Nanobody variants against a putative transcriptional regulator from Enterobacteriaceae

Target sequence, possibly a single domain of the regulator: MTIYLINSTHTYNDKTNELKNIKTGKMIKIAAMRIKCLEYMLNHAQQEIIYKKQLTNELWGERSQFISDANLTQILYLLRRDLKGFGLSQFFPRCLELVLK

Starting nanobody (VHH) sequence: EVQLLESGGGEVQPGGSLRLSCAASGFAVSTSQLSWYRQAPGKQREWVSTIVESGSTVYAESVKGRFTISRDNAKNTLYLQMSSLRAEDTAVYYCATLHLLIGLVNLQTGAEYWGQGTLVTVKP

Predicted complex (target, then binder):
């Protein structure tokens, strides 16, 4: 079980798949494919670039050869929306820089 | 130079209480993210609780409702108030600073500076 502290304002628990606002105690769960995307970004946050092909391989495995850039773009859009709606919009511009290569 | 010194450990009966202190120097606790960790003999060090710069707190499930993390900014000191102690709480307790890389830290592995620890023994 790994717990991440994000921007000193939120935690993410990878066992329960819950993103929590520390101050309010409010939690949301992130949908399965978006959770894989989020966890990949958290585990690779120290890298300067996260390549689309590597992320696609992680999300879809062997099926990645049948997955378009549009599928990945949709997952990133939905994740960005979830994070923005939960007050983490400032965290996500950093992750965008890491993925869009 | 960053230094952390834990104190307040000792022997206690099950159900008892103990307050640990962590005196900090070389940085301000008021602008830091700080955690308590513990390590039982032969076990991996585990995260217990974190207080963030804003004063908000988060706890491991195993201690939630029994332990309270706090700080005194004027004394530059971090505290852990432990109550309803159990035998499984026996461990060396450490305070530590967190380093957030691009706004992110893994609470299990992301501690940067550590104290030397204080032993808490809950008698069987």
């Amino acid at each position: 079980m790994t717990i991440y502290l994000i921007n000193s304002t939120h935690t993410y628990n990878d066992k329960t798949n819950e993103l929590k606002n520390i101050k309010t105690g409010k939690m949301i769960k992130i949908a399965a494919m978006r959770i894989k995307c989020l966890e990949y970004m958290l585990n690779h946050a120290q890298q300067e670039i996260i390549y689309k092909k590597q992320l696609t391989n992680e999300l879809w495995g062997e099926r990645s050869q049948f997955i378009s850039d549009a599928n990945l773009t949709q997952i990133l859009y939905l994740l960005r929306r979830d994070l923005k709606g939960f007050g983490l919009s400032q965290f996500f511009p950093r992750c965008l820089e890491l993925v869009l290569k | 130079e960053v230094q952390l010194l834990e104190s307040g450990g000792g022997e206690v009966q099950p159900g008892g209480s103990l307050r640990l202190s962590c005196a900090a120097s070389g940085f301000a606790v008021s602008t830091s993210q700080l955690s308590w960790y513990r390590q039982a003999p032969g076990k991996q060090r585990e995260w217990v609780s974190t207080i963030v710069e804003s004063g908000s707190t988060v706890y491991a499930e195993s201690v939630k409702g029994r332990f309270t993390i706090s700080r005194d900014n004027a004394k530059n000191t971090l505290y852990l108030q432990m109550s309803s102690l159990r035998a499984e709480d026996t461990a060396v307790y450490y305070c530590a600073t967190l380093h957030l890389l691009i706004g992110l830290v893994n609470l299990q592995t992301g501690a940067e500076y550590w104290g030397q620890g204080t032993l808490v023994t809950v008698k069987p």

The site combined the target's N-terminal strand and following loop, Ile3 to Ser8, with a helical patch around Leu42, Ala45 and Gln46. The binder's CDR3 ran along the strand, its Gly103, Val105 and Leu107 forming main-chain hydrogen bonds with target Asn7, Leu5 and Ile3, respectively. CDR1 and CDR2 met the target around Ser8, and CDR2 also reached target Ile22.

Residues are numbered sequentially along each chain, not by an antibody scheme, and all mutations were in the binder. Structures and binding changes alike came from a computational model's assessment of each interface, and none was measured. Each variant was built on the best design so far, called the template.

(1) The mutation p.Leu104Ser replaced a CDR3 leucine that rested against target Tyr4 and Leu42. With it included, the binder was predicted to track the template closely, and it was not kept. Ser104 hydrogen-bonded to the backbone of target Leu42 and touched target Phe91, while binder Leu100 and Leu101 lost contacts. The polar gain may have offset the lost packing.

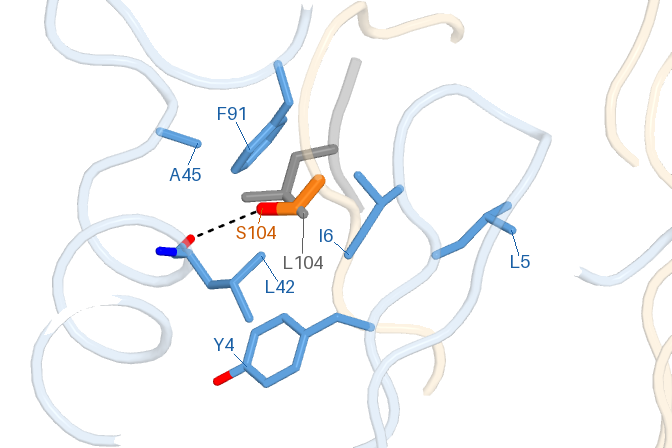
p.Leu104Ser near target Tyr4, Leu42 and Phe91, with the old side chain in gray, the new one in orange and target residues in blue. These views use one predicted model apiece and draw its polar contacts as dashes; the discussion ignores those that don't recur across predictions.

(2) In p.Leu107Ile/p.Gln108Arg, the original leucine paired with the backbone of target Ile3 and lay against Ile3 and Leu5, while the glutamine only grazed target Met1 to Ile3. The predicted effect was to weaken binding. The variant could not be placed confidently on the target, so no contacts explained the loss or assigned it to either mutation.

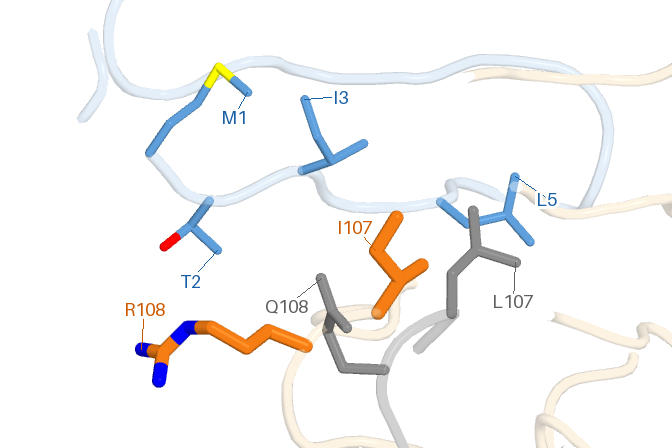
p.Leu107Ile/p.Gln108Arg with target Met1, Thr2, Ile3 and Leu5.

(3) The mutation p.Gly103Lys added a long, charged side chain where glycine bonded to the main chain of target Asn7. It was a loss for computed binding. The hydrogen bond survived, but binder Gln33 lost target Ser8, and binder Leu100 lost target Leu5 and Ser8. Accommodating lysine probably disturbed the neighboring packing.

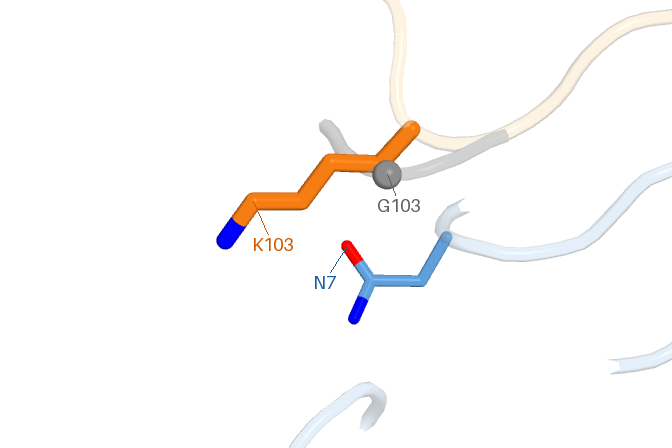
p.Gly103Lys beside target Asn7.

(4) The variant p.Val52Thr/p.Leu100Asn/p.Leu104Gly altered three nonpolar contacts: Val52 with target Leu5 and Ser8, Leu100 with target Leu5, Asn7 and Ser8, and Leu104 with target Tyr4 and Leu42. Following these mutations, the target was expected to be bound about as well as by the template, which was retained. Thr52 preserved valine's contacts, plausibly through its similar shape, but Asn100 and Gly104 contributed little and binder Gly103 lost its main-chain bond. A new contact between binder Val58 and target Ile22 may have partly compensated.

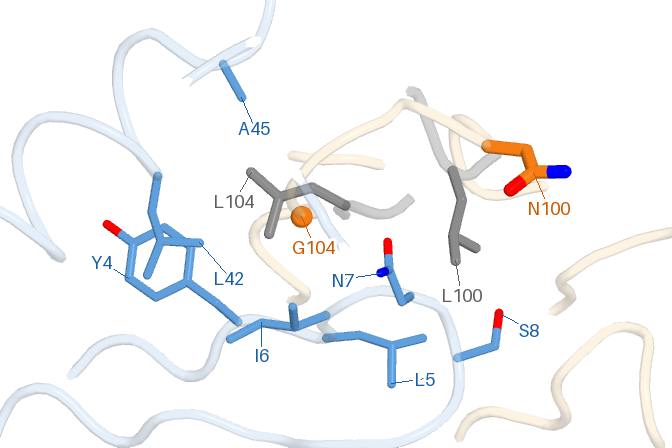
p.Leu100Asn/p.Leu104Gly with target Tyr4 to Ser8 and Leu42.

(5) Before p.Val52Gln/p.Thr57Ala/p.Asn106Tyr, Val52 sat against target Leu5 and Ser8, Thr57 skimmed target Ile22, and Asn106 leaned on target Tyr4. As long as these mutations were included, the binder was predicted to fall far short of the template. No reliable complex emerged. The larger side chains at 52 or 106 may have crowded the target strand, but their effects were not separated.

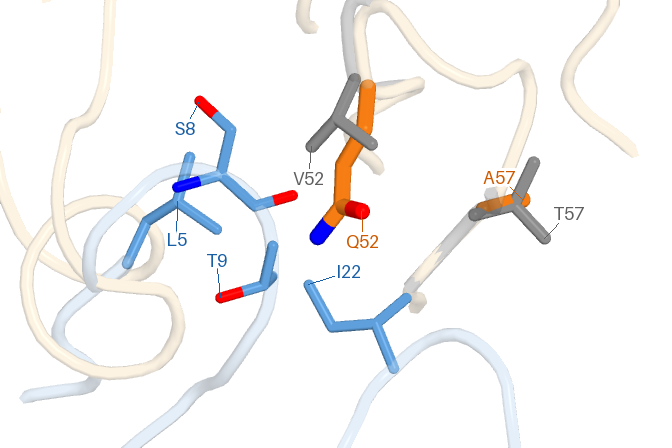
p.Val52Gln/p.Thr57Ala overlaid on the template's pose, near target Leu5, Ser8 and Ile22.

(6) The mutation p.Val52His changed only the CDR2 valine next to target Leu5 and Ser8. What it did to predicted binding was weaken it greatly. The binder had no dependable placement. Taken with the threonine and glutamine variants, this suggested a tight space suited to a small, branched side chain rather than a polar ring.

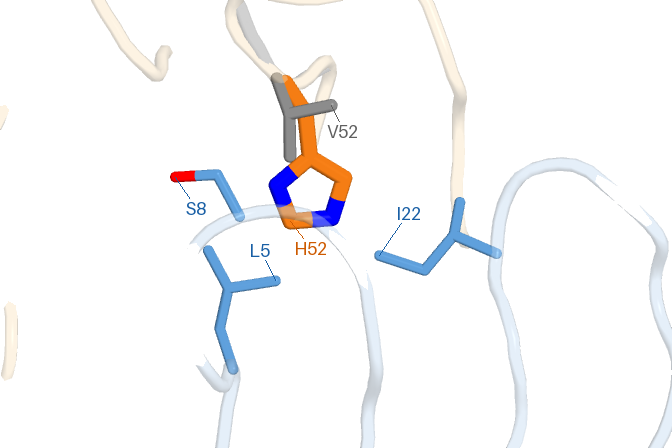
p.Val52His overlaid on the template's pose, near target Leu5, Ser8 and Ile22.

(7) In CDR1, p.Gln33Ile replaced a glutamine that touched target Ser8. It was a gain for modelled binding, and the variant became the template. Ile33 settled against target Leu5, and binder Glu53 gained a hydrogen bond to target Ser8, which binder Leu100 no longer touched. The likely benefit was better-matched chemistry, with hydrocarbon covering the leucine and a polar partner meeting the serine.

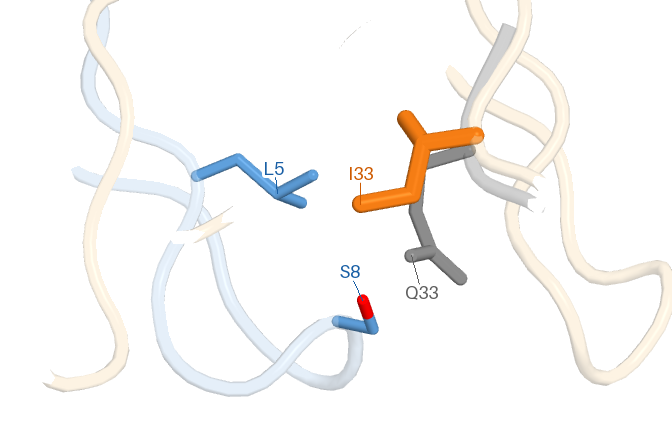
p.Gln33Ile with target Leu5 and Ser8.

(8) The variant p.Thr57Phe/p.Asn106Gly/p.Gln108Tyr replaced Asn106, which lay on target Tyr4, and two peripheral residues, Thr57 near target Ile22 and Gln108 near the target's N-terminus. Following these mutations, the target was predicted to be bound far less well than by the template. The bound arrangement was uncertain. Glycine may have loosened the paired CDR3 strand, or the new rings may have fitted poorly.

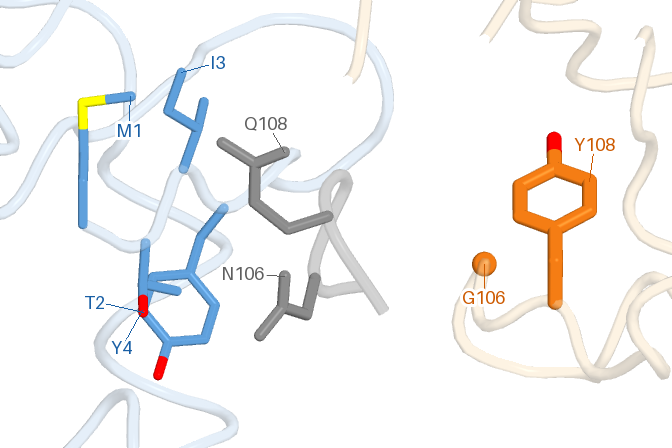
p.Asn106Gly/p.Gln108Tyr overlaid on the template's pose, along target Met1 to Tyr4.

(9) In p.Leu101Arg/p.Gln108Asn, the outgoing leucine contacted target Gln46 and the glutamine brushed target Met1 to Ile3. With both included, the binder was expected to perform much like the template, which stayed in place. Asn108 hydrogen-bonded to the backbone of target Ile3, but Arg101 found no steady partner and binder Ser56 lost target Ile22. These changes apparently balanced.

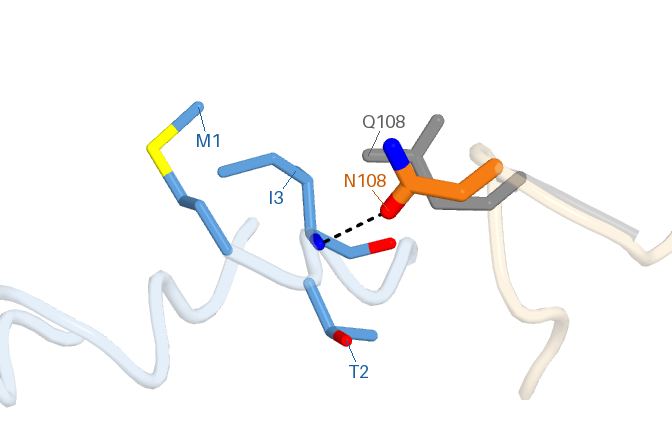
p.Gln108Asn with target Met1, Thr2 and Ile3.

(10) The variant p.Leu101Val/p.Gly103Asn/p.Val105Gly altered Leu101, beside target Gln46, Gly103, paired with target Asn7, and Val105, which both paired with and covered target Leu5. The computed effect was to weaken binding severely. No trustworthy pose was obtained. Adding a side chain at 103 and removing a strand-favoring valine could each have disrupted the backbone pairing.

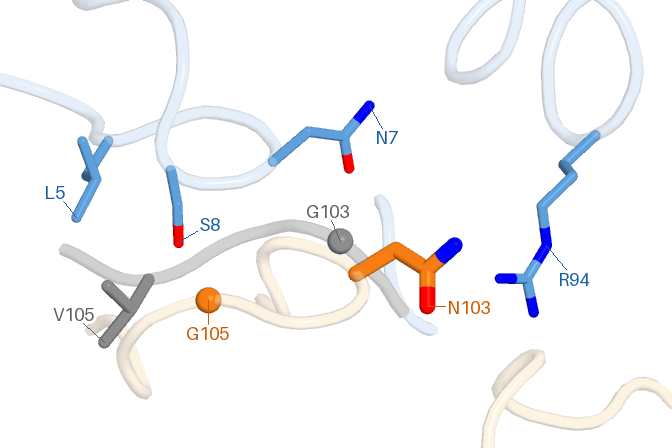
p.Gly103Asn/p.Val105Gly with target Leu5, Asn7, Ser8 and Arg94.

(11) The pair p.Asn106Ser/p.Gln108Ser shortened Asn106, on target Tyr4, and Gln108, at the fringe of the target's N-terminus. It was about binding-neutral in the prediction and was not carried forward. Both serines made only glancing contact, and binder Val58 lost target Thr11. The asparagine's contact with target Tyr4 therefore seemed dispensable.

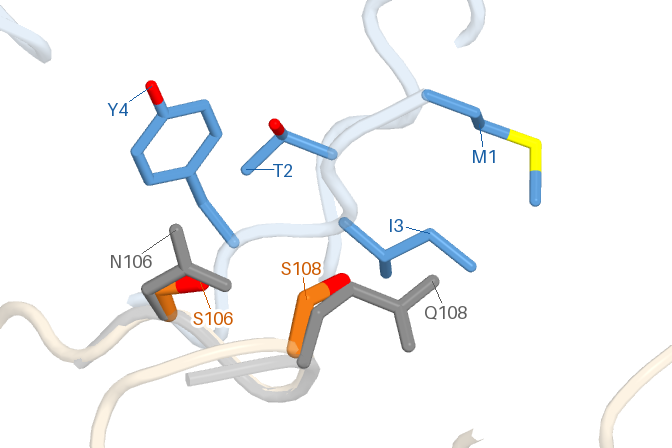
p.Asn106Ser/p.Gln108Ser along target Met1 to Tyr4.

(12) On its own, p.Leu101Arg replaced the leucine lying against target Gln46. Following this mutation, the target was predicted to be bound about as well as before, and the template was unchanged. A hydrogen bond from the Arg101 backbone to target Gln46 replaced the packing, suggesting that this position did not need a nonpolar side chain.

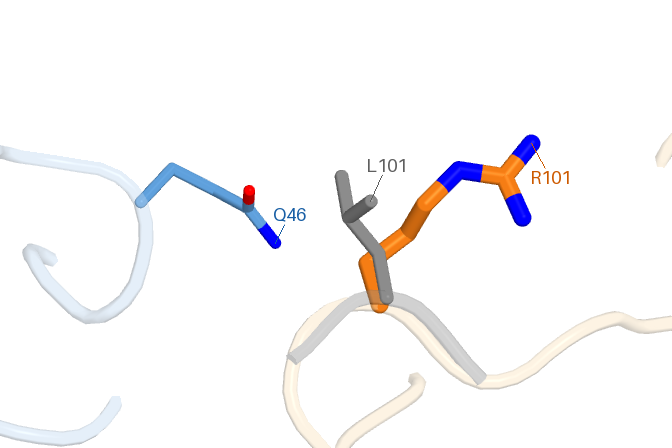
p.Leu101Arg beside target Gln46.

(13) The variant p.Val58Leu/p.Leu104Trp/p.Val105Ile enlarged three side chains. Val58 touched target Thr11 and Ile22, Leu104 now occupied a pocket of target Tyr4, Ile6, Leu42 and Phe91, and Val105 paired with target Leu5. With all three included, the binder was expected to underperform the template. Leu58 and Ile105 kept their predecessors' contacts. Trp104 gained target Ala45 and a hydrogen bond to the Leu42 backbone but lost Phe91, while binder Leu100 lost target Leu5. The combined bulk may have shifted the loop.

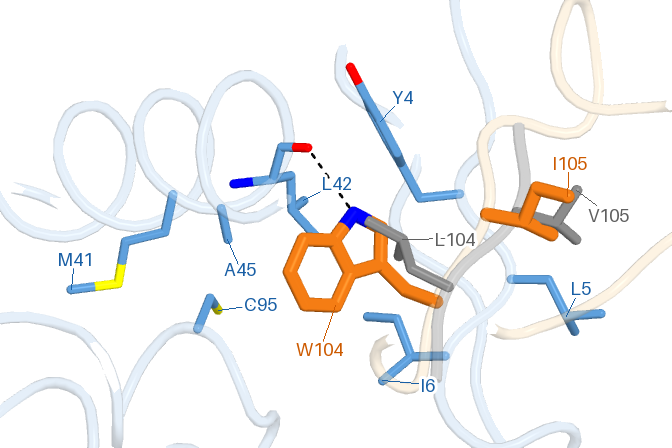
p.Leu104Trp/p.Val105Ile with target Tyr4, Leu5, Ile6, Leu42 and Ala45.

(14) The mutation p.Ile102Leu moved the branch point of a side chain that lightly touched target Ala45, Gln46 and Phe91. Its effect was to leave modelled binding essentially as it was, and it was not adopted. Leu102 sat more firmly against target Gln46, but that contact appeared to add little.

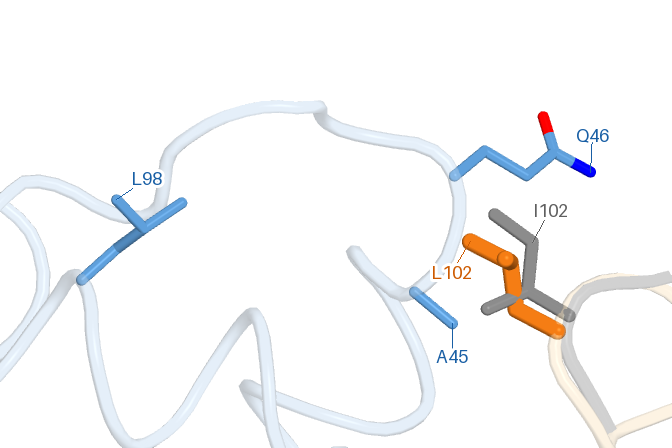
p.Ile102Leu with target Ala45, Gln46 and Leu98.

(15) In p.Leu100Ile/p.Leu104Ile, isoleucine replaced both Leu100, on target Leu5 and Asn7, and Leu104, in the pocket. The pair was a loss for predicted binding. Ile100 merely grazed target Ser8, and Ile104 kept target Leu42 and Phe91 but lost Tyr4 and Ile6. Because variant 4 had tolerated smaller residues at both positions, branching close to the backbone was a likelier cause than lost contact alone.

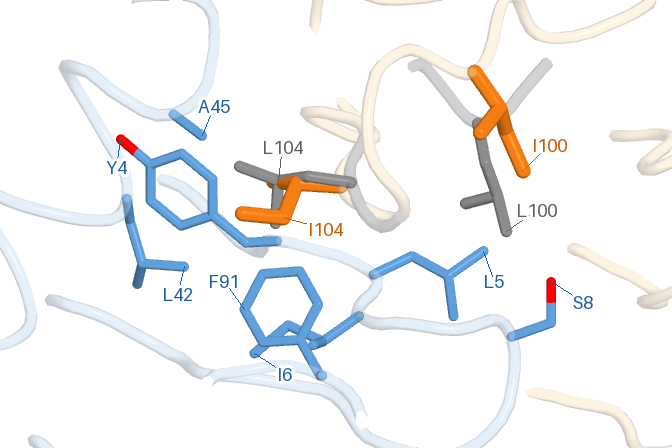
p.Leu100Ile/p.Leu104Ile with target Tyr4, Leu5, Ile6, Ser8, Leu42 and Phe91.

(16) The variant p.Leu101Arg/p.Ile102Asn/p.Leu104Phe changed Leu101, on target Gln46, Ile102, loosely beside the helical patch, and Leu104, in the pocket. Following these mutations, the target was predicted to be bound better, and all three entered the template. Phe104 kept leucine's contacts and added target Ala45 and Gln46. Asn102 hydrogen-bonded to the backbone of target Ala45, while Arg101 lay against target Gln46 and bonded to it through its own backbone. Fuller occupation of the pocket by a flat ring was a plausible contributor, although phenylalanine was not tested alone.

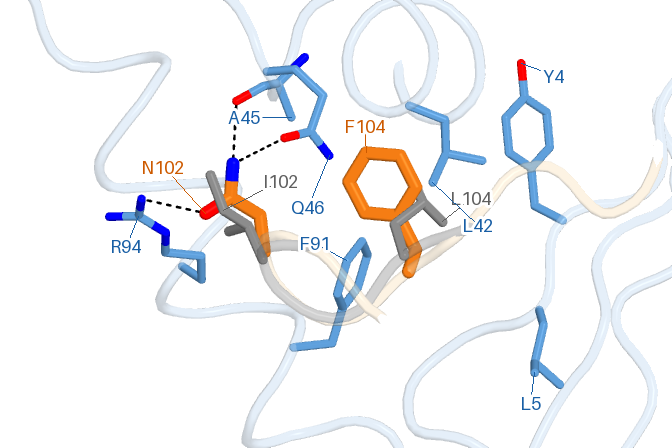
p.Ile102Asn/p.Leu104Phe with target Tyr4, Leu42, Ala45, Gln46 and Phe91.

(17) The pair p.Leu100Lys/p.Phe104Tyr replaced the leucine on target Leu5 and Asn7 and added a hydroxyl to the ring in the pocket. With both included, the binder was computed to stay level with the template, so neither was kept. Tyr104 preserved the ring's contacts and hydrogen-bonded to the backbone of target Met41, Leu42 and Gln46. Lys100 traded target Leu5 for a hydrogen bond to target Ser8. The new bonds may only have repaid the cost of removing polar groups from water.

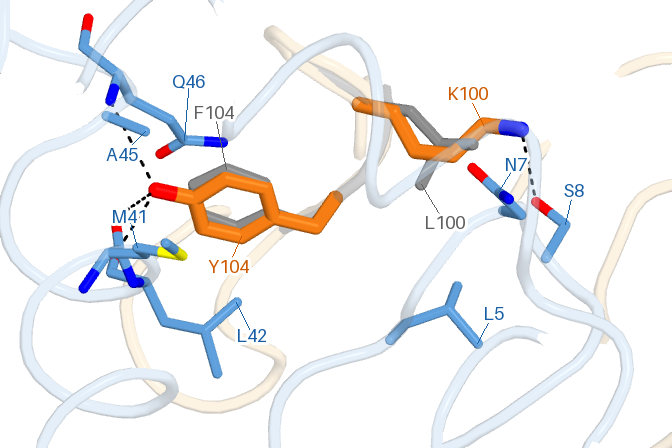
p.Leu100Lys/p.Phe104Tyr with target Asn7, Ser8, Met41, Leu42 and Gln46.

(18) In p.Asn102Ile/p.Gln108Asn, both outgoing residues hydrogen-bonded to the target backbone, Asn102 at Ala45 and Gln108, in this template, at Ile3. What the pair did to predicted binding was strengthen it, and the variant became the template. Ile102 exchanged its bond for contact with target Gln46 and Leu98, while Asn108 kept the bond to target Ile3 with a shorter side chain. Nonpolar contact with Leu98 may have helped, as may the less flexible amide, but neither was isolated.

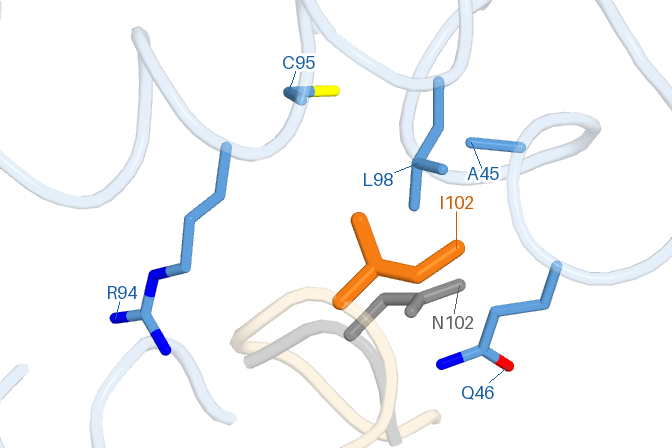
p.Asn102Ile with target Ala45, Gln46 and Leu98.

(19) The variant p.Thr57Met/p.Leu100Arg/p.Leu107Ile altered Thr57, just reaching target Ile22, Leu100, on target Leu5 and Asn7, and Leu107, on target Ile3 and Leu5. It was a large loss for computed binding. Met57 and Ile107 reproduced the earlier contacts, and Arg100 exchanged its packing for a hydrogen bond to target Ser8. Binder Arg101 let go of target Gln46, and binder Phe104 lost its backbone bond to that residue, suggesting that CDR3 had shifted. Ile107 also featured in variant 2, which made it suspect without establishing it as the cause.

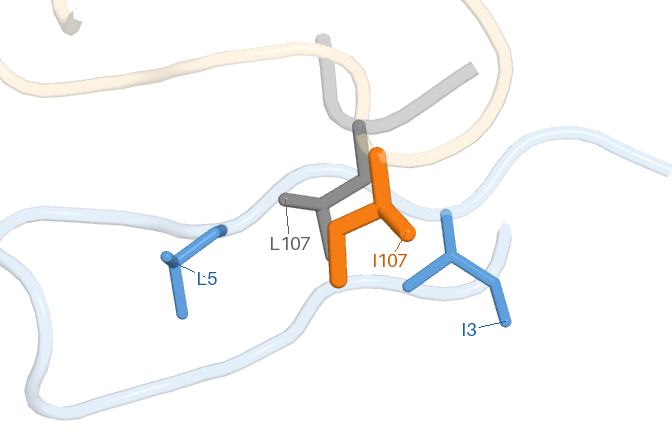
p.Leu107Ile with target Ile3 and Leu5.

The best design overall was variant 18, which had a confidently modelled interface and was predicted to bind far better than the starting nanobody. It carried p.Gln33Ile/p.Leu101Arg/p.Leu104Phe/p.Gln108Asn, position 102 having returned to isoleucine.

Final sequence: EVQLLESGGGEVQPGGSLRLSCAASGFAVSTSILSWYRQAPGKQREWVSTIVESGSTVYAESVKGRFTISRDNAKNTLYLQMSSLRAEDTAVYYCATLHLRIGFVNLNTGAEYWGQGTLVTVKP

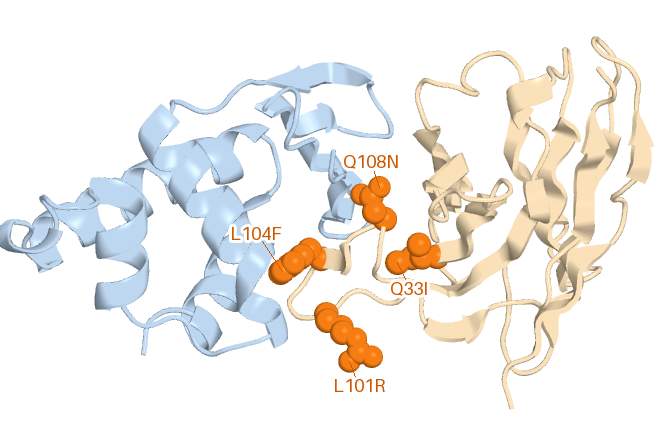
The whole final complex, with the target in pale blue, the binder in pale orange and side chains that differ from the start as orange spheres.

The predictions favored a binder that paired its CDR3 backbone with the target's N-terminal segment through Gly103, Val105 and Leu107, and surrounded that pairing with nonpolar side chains. Binder Ile33, Val52 and Leu100 helped cover target Leu5, while framework Trp47 joined Leu107 on target Ile3. Isoleucine at 33 was the only gain traced to a single mutation. Position 52 appeared to need a small, branched residue, either valine or threonine.

At the helical patch, the favored combination was phenylalanine at binder position 104, with tyrosine apparently comparable, and isoleucine at 102 reaching target Leu98. Hydrogen bonds lined the edges, from binder Glu53 to target Ser8, from the CDR3 backbone to target Gln46, and from binder Asn108 to target Ile3. Binder positions 100, 101, 106 and 108 accepted some polar substitutions, although extra hydrogen bonds did not reliably improve predicted binding.

The clearest things to avoid were histidine at 52 and lysine at 103, each unfavorable alone. On the weaker evidence of combined mutations, the predictions also disfavored glutamine at 52, asparagine at 103, tryptophan or isoleucine at 104, glycine at 105 or 106, tyrosine at 106 or 108, and isoleucine at 107.